# Shaping an antibody interface against a Halomarina DUF7344 protein

The target was a DUF7344 domain-containing protein from Halomarina, possibly a single domain of it: MGTDEVLATNSREATIDETLRVLADHERRYVCYYLHREGSMDVDTLARWVAATKAGSHPSADDLTATGVALRHVHLPTLADTGIVEYDREEGVARLAEDAPFVRELLAVTGVELE

The starting binder was an antibody Fv: VH: QVQLVQSGAEVKKPGSSVKVSCKASGGTSSKNLDSWVRQAPGQGLEWMGRIDYYFGYTNYAQKFQGRVTITADKSTSTAYMELSSLRSEDTAVYYCARLVLYKEEGVPTMLYWGQGTLVTVSS VL: DIQMTQSPSSVSASVGDRVTITCRASQGILNILAWYQQTPGKAPKLLIYAADKLQSGVPSRFSGSGSGTDFTLTISSLQPEDFATYYCQQIYIGSWTFGPGTKVDIK

Modelled complex:
């Protein structure tokens, strides 16, 4: 769909809606939290951190594997497609996109510790 | 096997800046992370910050925020740490170190260290 | 930042002694803790990663344990080359903070 600067207000609201939709998933919020705190991360490290956060402790091998699969095939592609993260699947690295500063504000509203 | 070779010792006056280089051999992966650590005479190790080669993203310890700049030149496999507004308490050995991810996938550690660079700040 | 403390700050020991060094984090760091050995004038050397994994080439008399906030490095039978300063480090999140170090001296 085309973009139109005349409709900047509508474009902003649509972007907020899409971001809130994407961030309705707690694993995606944890991904954004860690990338915000650390800048960029290797995806294997990120998966371990997210799995540990979900578990509230050391993740099991199964949980780590499941989280890793979800990050690589669902969460990071979704976050990349919506312009929230930069994800290089081949190199296995990710970071918050430079033009996603409002993500911090939205994550703070959702109660994730992003300060 | 990675080797990190740092630039030579420096003597600086208060208020000036120093820039230490760290050249890696055998470690040109785009995923590499380099950290900088300093050690004042008779003191412990103090983490200063890091840079990610792939994105060029930096994290600095709050103590050094605003005075330290870490950069990398991927084409020469060289990282740089610049510390400005030097004071006598910045006299220290400055180390670069490279992060390695171990077999557990995503368990990082600082395995490779440079030889250290002595920076002396005196009038 | 996550604060790291170590105990004791120094210990005097003889060859053959068992030495135990503890490290405490101000908040949970999972098992993302490393132990380093440093002799005067040299760069730190990695001994233990992931709290309890022995780095290749490190003698088996070194061992690590712990998770969460409390960690231990043990040298089961101290050797002459083990007189050094030992540091823990968290590499989990934020600033990758070192502990203040523990000096192991000859008695």
């Amino acid at each position: 769909m085309g973009t139109d600067e005349v409709l900047a207000t509508n474009s902003r609201e649509a972007t907020i809606d899409e971001t809130l939709r994407v961030l309705a998933d707690h694993e995606r919020r944890y991904v954004c939290y860690y990338l915000h705190r650390e800048g960029s991360m290797d995806v294997d490290t990120l998966a371990r951190w997210v799995a540990a956060t979900k578990a509230g402790s050391h993740p099991s091998a199964d949980d780590l594997t499941a989280t890793g699969v979800a990050l690589r095939h669902v969460h990071l592609p979704t976050l990349a497609d919506t312009g929230i993260v930069e994800y290089d699947r081949e190199e296995g690295v990710a970071r918050l996109a430079e033009d996603a500063p409002f993500v911090r504000e939205l994550l703070a509203v959702t109660g994730v510790e992003l300060e | 096997q990675v080797q990190l070779v740092q630039s030579g010792a420096e003597v600086k006056k208060p208020g000036s800046s120093v820039k230490v280089s760290c050249k890696a051999s055998g470690g040109t992966s785009s995923k590499n992370l380099d950290s900088w650590v300093r050690q004042a005479p008779g003191q412990g190790l103090e983490w200063m910050g890091r840079i990610d080669y792939y994105f060029g993203y930096t994290n600095y310890a709050q103590k050094f925020q605003g005075r330290v700049t870490i950069t990398a030149d991927k084409s020469t496999s060289t990282a740089y740490m610049e510390l400005s507004s030097l004071r006598s308490e910045d006299t220290a050995v400055y180390y670069c170190a490279r992060l390695v991810l171990y077999k557990e996938e995503g368990v990082p550690t600082m395995l490779y260290w440079g030889q250290g660079t002595l920076v002396t700040v005196s009038s | 930042d996550i604060q790291m403390t170590q105990s004791p700050s120094s210990v005097s020991a003889s060859v053959g002694d068992r030495v135990t060094i503890t490290c405490r984090a101000s908040q949970g760091i999972l098992n993302i803790l490393a132990w380093y050995q440093q002799t005067p004038g040299k760069a730190p050397k990695l001994l233990i990663y992931a709290a309890d994994k022995l780095q290749s080439g490190v003698p088996s008399r070194f061992s690590g344990s712990g998770s969460g906030t409390d960690f231990t490095l043990t040298i089961s039978s101290l050797q002459p080359e083990d007189f050094a300063t030992y540091y823990c480090q968290q590499i989990y999140i934020g600033s990758w903070t070192f502990g203040p170090g523990t000096k192991v001296d000859i008695k």

Binder residues carry the prefix H: (heavy) or L: (light) and are numbered sequentially along each chain; target residues have no prefix. All structures and judgments of binding were computed rather than measured.

## The site

The site joined a helical surface, including Y34, R37, E38, D44, T45, R48 and W49, to strands bearing D88, V93, A94 and R95. The loop from G39 to D42 lay between the helices. In the starting model, CDR-H2 covered the strands, H:K31 paired with D42, and H:R50 paired with E38. CDR-H3 lay along T45, R48 and W49, while the light chain gathered around Y34, E38 and W49.

Each mutant was built on, and compared with, the best design so far, called the reference. Its swaps were carried forward only where stated.

## The helical surface and its flanks

L:I32→D, L:I91→L and L:I93→L left the Fv an about equally good binder in the prediction. In CDR-L1, L:D32 exchanged nonpolar contact with W49 for a hydrogen bond to it and a salt bridge with R48. In CDR-L3, L:L91 still only grazed W49, and L:L93 shifted from R37 to W49. L:N31 gained a hydrogen bond to R48, while L:Y92 lost its backbone bond to W49, so gains and losses may have cancelled.

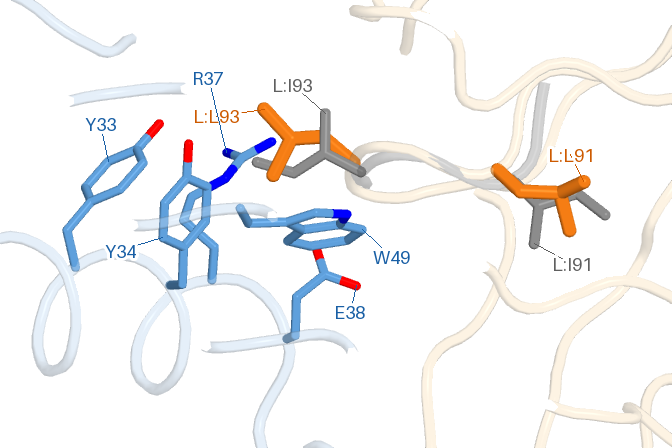
L:I93→L and L:I91→L beside Y34, R37, E38 and W49, with old side chains gray, new ones orange and target residues blue. Each close-up shows one of several predicted models, with close polar atoms joined by dashes; the discussion ignores those that don't recur across predictions.

For the mutant with H:G106→P and L:N31→D, predicted binding improved. The CDR-H3 proline kept glycine's backbone hydrogen bond to T45 and added packing against D44 and R48, perhaps also stiffening the loop. In CDR-L1, the asparagine had rested against H58, whereas the aspartate formed a salt bridge with R48. H:V107 gained contact with W49, and L:L30 drew back from A52. Either swap could have supplied the benefit, and both entered the reference.

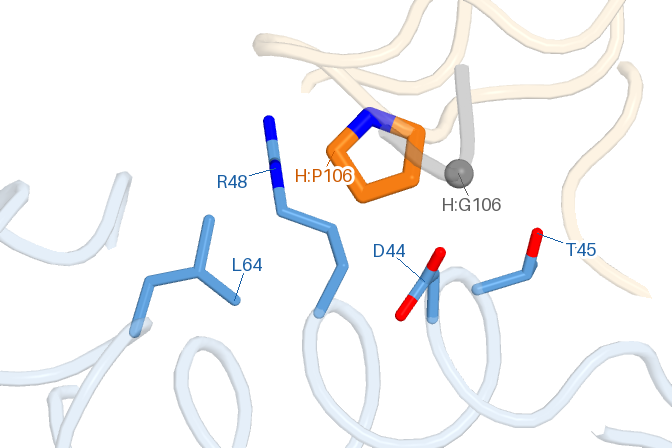
H:G106→P with D44, T45, R48 and L64.

Given H:K31→R and H:P108→N, the mutant was expected to fall short of the reference in binding. The CDR-H1 arginine preserved the salt bridge with D42. In CDR-H3, H:N108 hydrogen-bonded to T45 instead of lying against W49 as proline had, and H:P106 reached L64 but lost its own bond to T45. The new contacts apparently did not repay those losses in this setting.

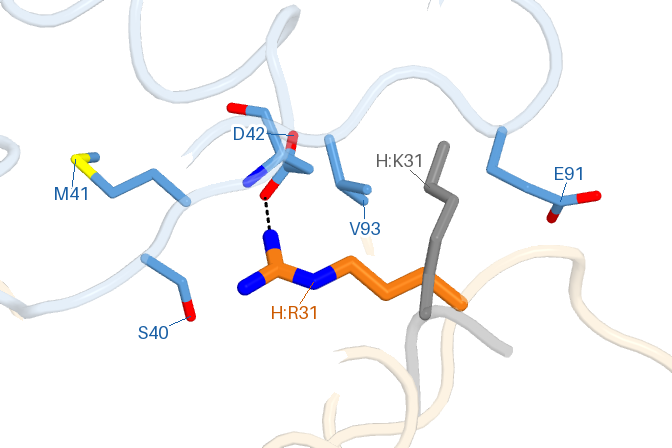
H:K31→R near M41, D42, E91 and V93.

H:P106→L, L:K53→N and L:I93→L produced a weaker predicted binder. H:L106 touched D44 and L64 but lacked proline's contacts with R48 and T45, and the salt bridge from H:E105 to R48 gave way to a backbone hydrogen bond. Neither L:K53 nor L:N53, in CDR-L2, engaged the target steadily, and L:L93 kept isoleucine's partners. Losing the proline was therefore the likeliest cause, though it was not isolated.

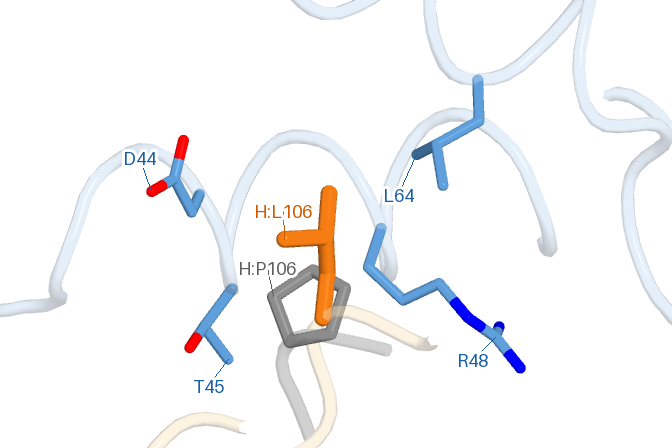
H:P106→L beside D44, T45, R48 and L64.

## Around E38 and D42

With H:K31→G, L:D31→E and L:G94→Y, modelled binding deteriorated sharply. No reliable pose emerged, so only the old contacts offered clues. Glycine could not replace the charge that H:K31 presented to D42, and glutamate lengthened the side chain paired with R48. L:G94 had bonded to E38 through its backbone, an approach that may have left little room for a tyrosine ring.

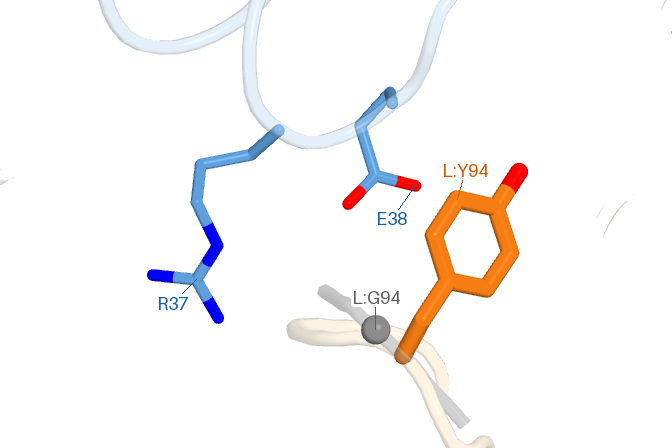
L:G94→Y near R37 and E38, with the mutant laid onto the reference pose.

Carrying H:L101→K and H:P106→K, both in CDR-H3, the Fv was expected to bind far less well than the reference. H:K101 turned leucine's packing against D42 into a salt bridge, but H:K31 lost its own bridge there, so the aspartate merely changed partners. H:K106 kept contact with D44 and gave up T45 and R48. A flexible, positive side chain near R48 was plausibly a poor substitute for proline, despite the surrounding acids.

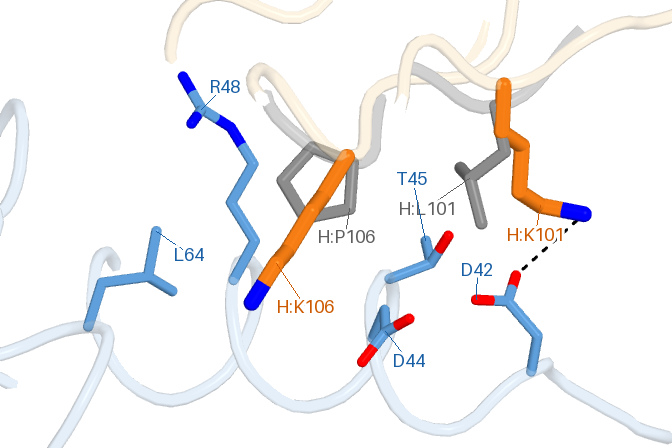
H:P106→K and H:L101→K with D42, D44, T45 and R48.

## The surfaces under CDR-H2 and CDR-L3

H:F55→L, L:I91→Y and L:W96→I left a much weaker predicted binder, which could not be placed on the target with confidence. In CDR-H2, H:F55 had spread across S40, V93, A94 and R95, a surface that leucine might cover less well than a flat ring. L:I91 and L:W96 had only brushed W49 and E38, respectively, although replacing them could have altered the shape of CDR-L3.

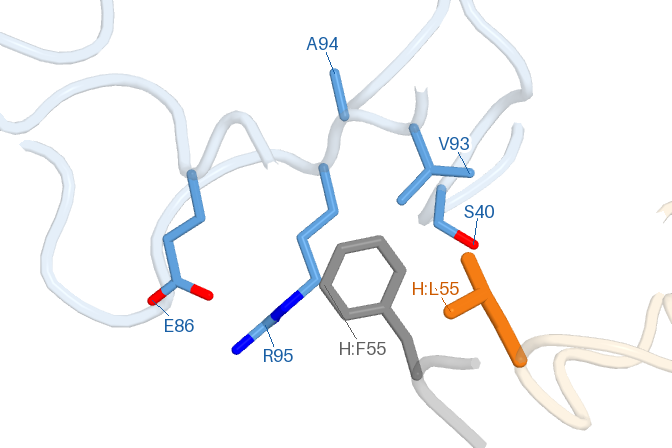
H:F55→L beside S40, V93, A94 and R95.

For the mutant combining H:S30→N, H:F55→I and L:I93→Y, computed binding fell steeply, and the pose was uncertain. H:S30 had originally hydrogen-bonded to E91 from CDR-H1. Isoleucine removed the aromatic ring from the strand surface, while tyrosine added bulk where L:I93 had fitted against Y34, R37 and E38. The loss could not be assigned to any one swap.

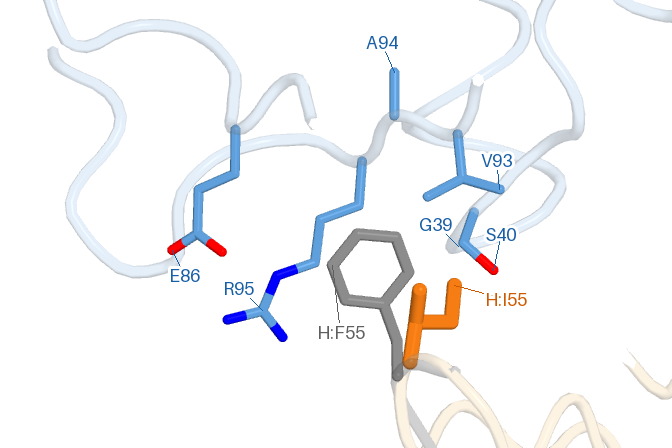
H:F55→I near S40, V93, A94 and R95, with the mutant superimposed on the reference pose.

Given L:L30→Y, L:Y92→I and L:I93→F, binding was expected to fall far short of the reference. The model yielded no dependable arrangement. L:L30 had made only marginal contact with A52, but L:Y92 had both packed against and hydrogen-bonded to Y34 and W49. Isoleucine lacked its ring and hydroxyl, and the adjacent L:F93 may have crowded the helix.

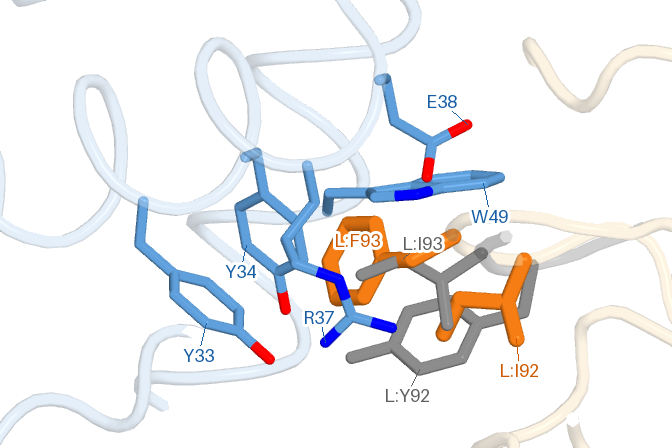
L:I93→F and L:Y92→I, overlaid on the reference pose, near Y34, R37, E38 and W49.

## The G39–D42 loop and its neighbours

H:K31→R, H:Y57→T and H:P108→N made the Fv a stronger predicted binder. H:R31 lay against D42 and V93 in place of lysine's salt bridge, and H:N108 traded proline's contact with W49 for hydrogen bonds to D42 and T45. In CDR-H2, H:T57 touched S40 as well as tyrosine's partner, G39. H:P106 again reached L64 and lost its bond to T45.

Without H:Y57→T, the other swaps had lowered predicted binding from this same reference, so threonine made the difference in this combination. Its smaller side chain may have let the heavy chain settle more closely against the target loop. All three swaps entered the reference.

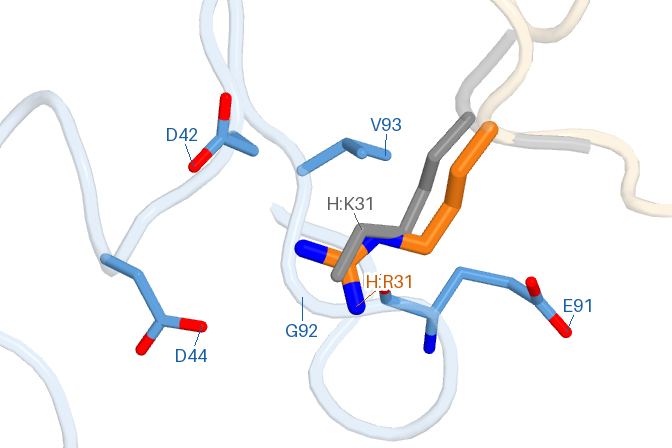
H:K31→R with D42, D44, E91 and V93.

With H:S30→V, H:F55→Y and L:Y92→K, predicted binding deteriorated greatly. H:V30 lost what had become a faint contact with E91, and H:Y55 retained phenylalanine's partners. L:K92, however, left Y34 and W49 and bonded to the backbone of L114. Hydrogen bonds from H:R50 to the E38 backbone and from H:N108 to D42 also disappeared. The contacts pointed to the missing L:Y92 ring, without excluding the other swaps.

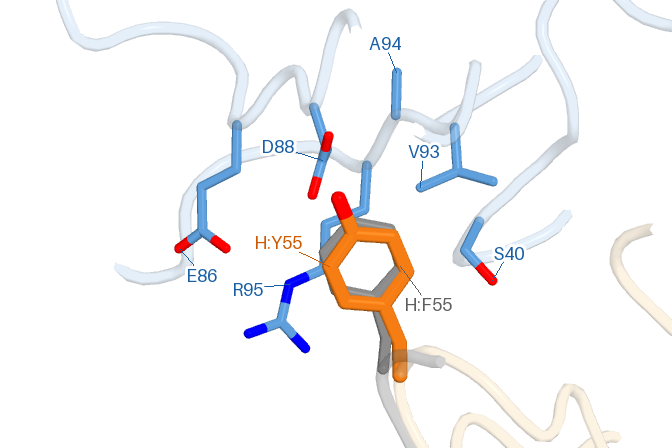
H:F55→Y beside S40, D88, V93, A94 and R95.

Given L:I32→D and L:I93→L, the mutant was expected to trail the reference in binding by a wide margin. L:D32 again replaced packing against W49 with polar bonds to R48 and W49. L:L93 kept Y34 and reached W49 but lost Y33, R37 and E38. Packing of H:V107 against W49 and L:Y92 against Y34 also lapsed, suggesting that the added salt bridge could not offset a looser fit. These swaps had been tolerated in the starting design alongside L:I91→L, so their effect appeared to depend on context.

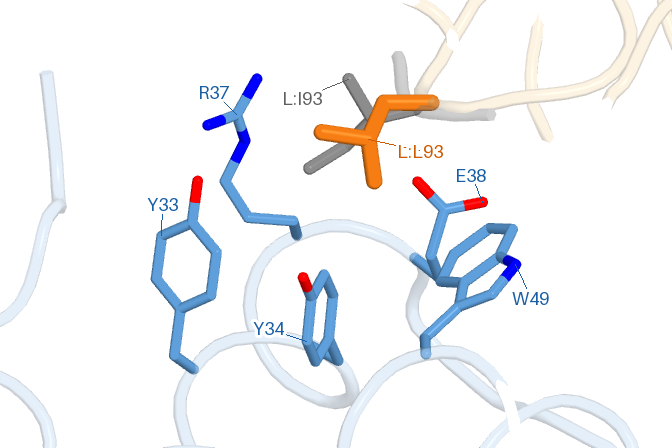
L:I93→L among Y33, Y34, R37, E38 and W49.

H:R31→Y, H:F55→Q and L:L30→M left a far weaker binder in the model, with no trustworthy pose. Tyrosine removed a positive charge beside D42 and V93, glutamine put a polar amide where phenylalanine had covered V93 and A94, and methionine replaced the leucine touching A52. The heavy-chain swaps were chemically more drastic, but their share of the loss remained unknown.

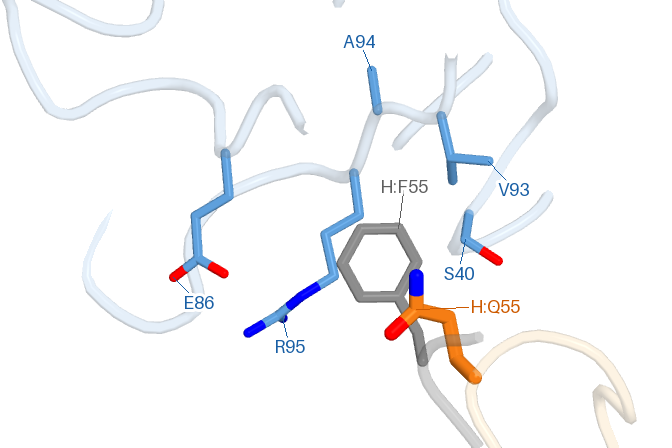
H:F55→Q near S40, V93, A94 and R95.

## CDR-H3 along the helix

For the mutant with H:L101→A, H:V107→L and L:W96→E, computed binding dropped markedly. H:A101 kept D42 but no longer reached D44, and H:L107 kept R48 but lost W49. L:E96 had no stable target contact and placed an acid where tryptophan had skimmed E38. H:P106 also came away from D44 and R48, suggesting that the seating of CDR-H3 had been disturbed.

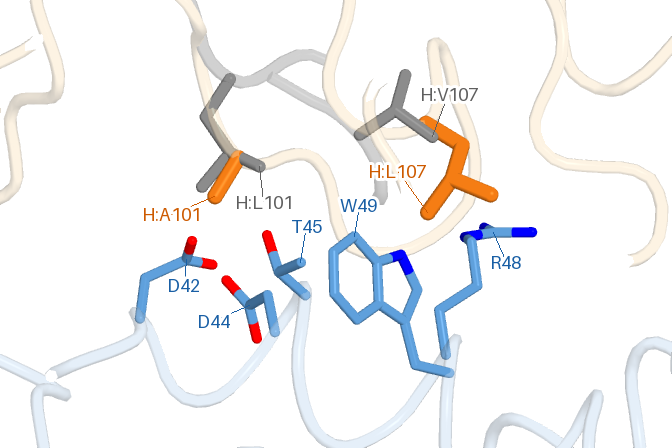
H:V107→L and H:L101→A with D42, D44, R48 and W49.

With H:V107→W and H:N108→H, the Fv was expected to fall well below the reference in binding. H:W107 touched R48 but not W49, while H:H108 held T45 without asparagine's bond to D42. R48 also lost its salt bridge with H:E105 and its packing with H:P106. The larger rings probably displaced the loop from the helix.

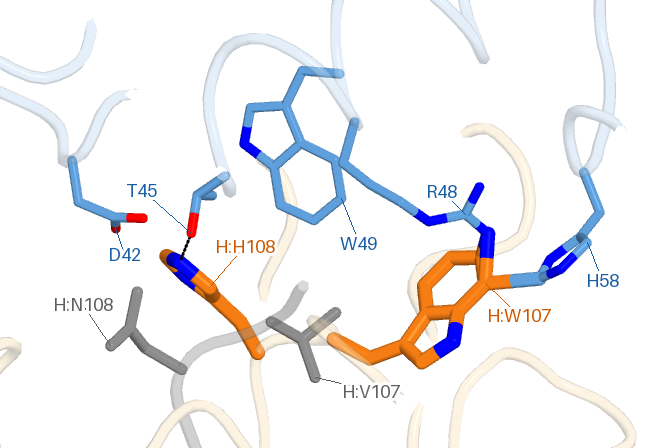
H:N108→H and H:V107→W beside D42, T45, R48 and W49.

## The patch at M41 and V93

H:D52→F, L:I29→V and L:I91→L left the Fv a stronger predicted binder. In CDR-H2, H:D52 had hydrogen-bonded to S40, whereas phenylalanine lay against the nonpolar M41 and V93. L:V29, like its predecessor, had no steady target contact, and L:L91 remained at the fringe of W49. L:Y92 moved its backbone bond from W49 to R37, and H:R31 gained contact with E91, while H:L101 left D42 and H:V107 left W49. The new hydrophobic packing was the most plausible benefit, although no mutant isolated it. All three swaps were kept.

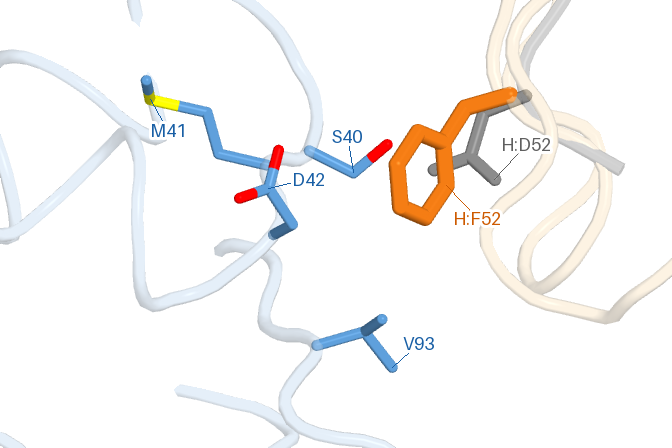
H:D52→F with S40, M41, D42 and V93.

## The assembled interface

This mutant was the best design overall, with a confidently modelled interface and far better predicted binding than the start. It carried H:K31→R, H:D52→F, H:Y57→T, H:G106→P, H:P108→N, L:I29→V, L:N31→D and L:I91→L.

Its sequence was: VH: QVQLVQSGAEVKKPGSSVKVSCKASGGTSSRNLDSWVRQAPGQGLEWMGRIFYYFGTTNYAQKFQGRVTITADKSTSTAYMELSSLRSEDTAVYYCARLVLYKEEPVNTMLYWGQGTLVTVSS VL: DIQMTQSPSSVSASVGDRVTITCRASQGVLDILAWYQQTPGKAPKLLIYAADKLQSGVPSRFSGSGSGTDFTLTISSLQPEDFATYYCQQLYIGSWTFGPGTKVDIK

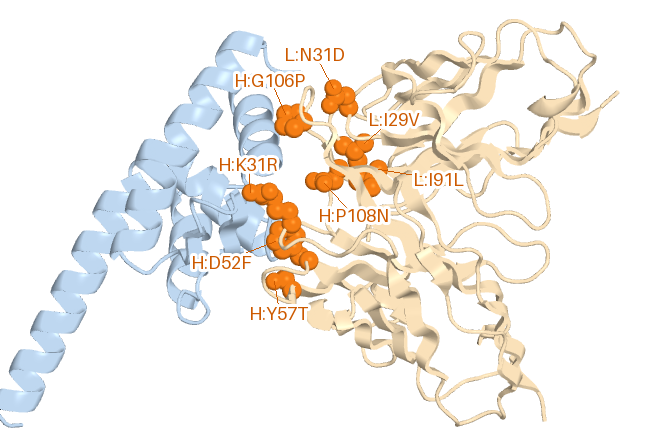
The final complex, with the target pale blue, the binder pale orange and side chains that differ from the start as orange spheres.

The predictions favored aromatic cover at both ends of the site: H:F52, H:Y54 and H:F55 around V93, and L:Y92 against Y34, R37 and W49. Between them, they favored compact polar side chains, with H:T57 at S40 accompanying H:N108 at D42 and T45. Along the helix, the preferred design used a rigid H:P106 and the aliphatic H:L101 and H:V107. Its charges had specific partners: H:R31 with E91, H:R50 with E38, and H:E105 and L:D31 with R48.

The predictions disfavored mutants that replaced H:F55, H:P106 or L:Y92, enlarged H:V107 or H:N108, or put aromatic rings in place of L:I93 or L:G94, though all of these changes came with other swaps. Adding salt bridges through L:D32 or H:K101 brought no predicted gain, which argued against introducing a charge pair at the expense of an existing fit.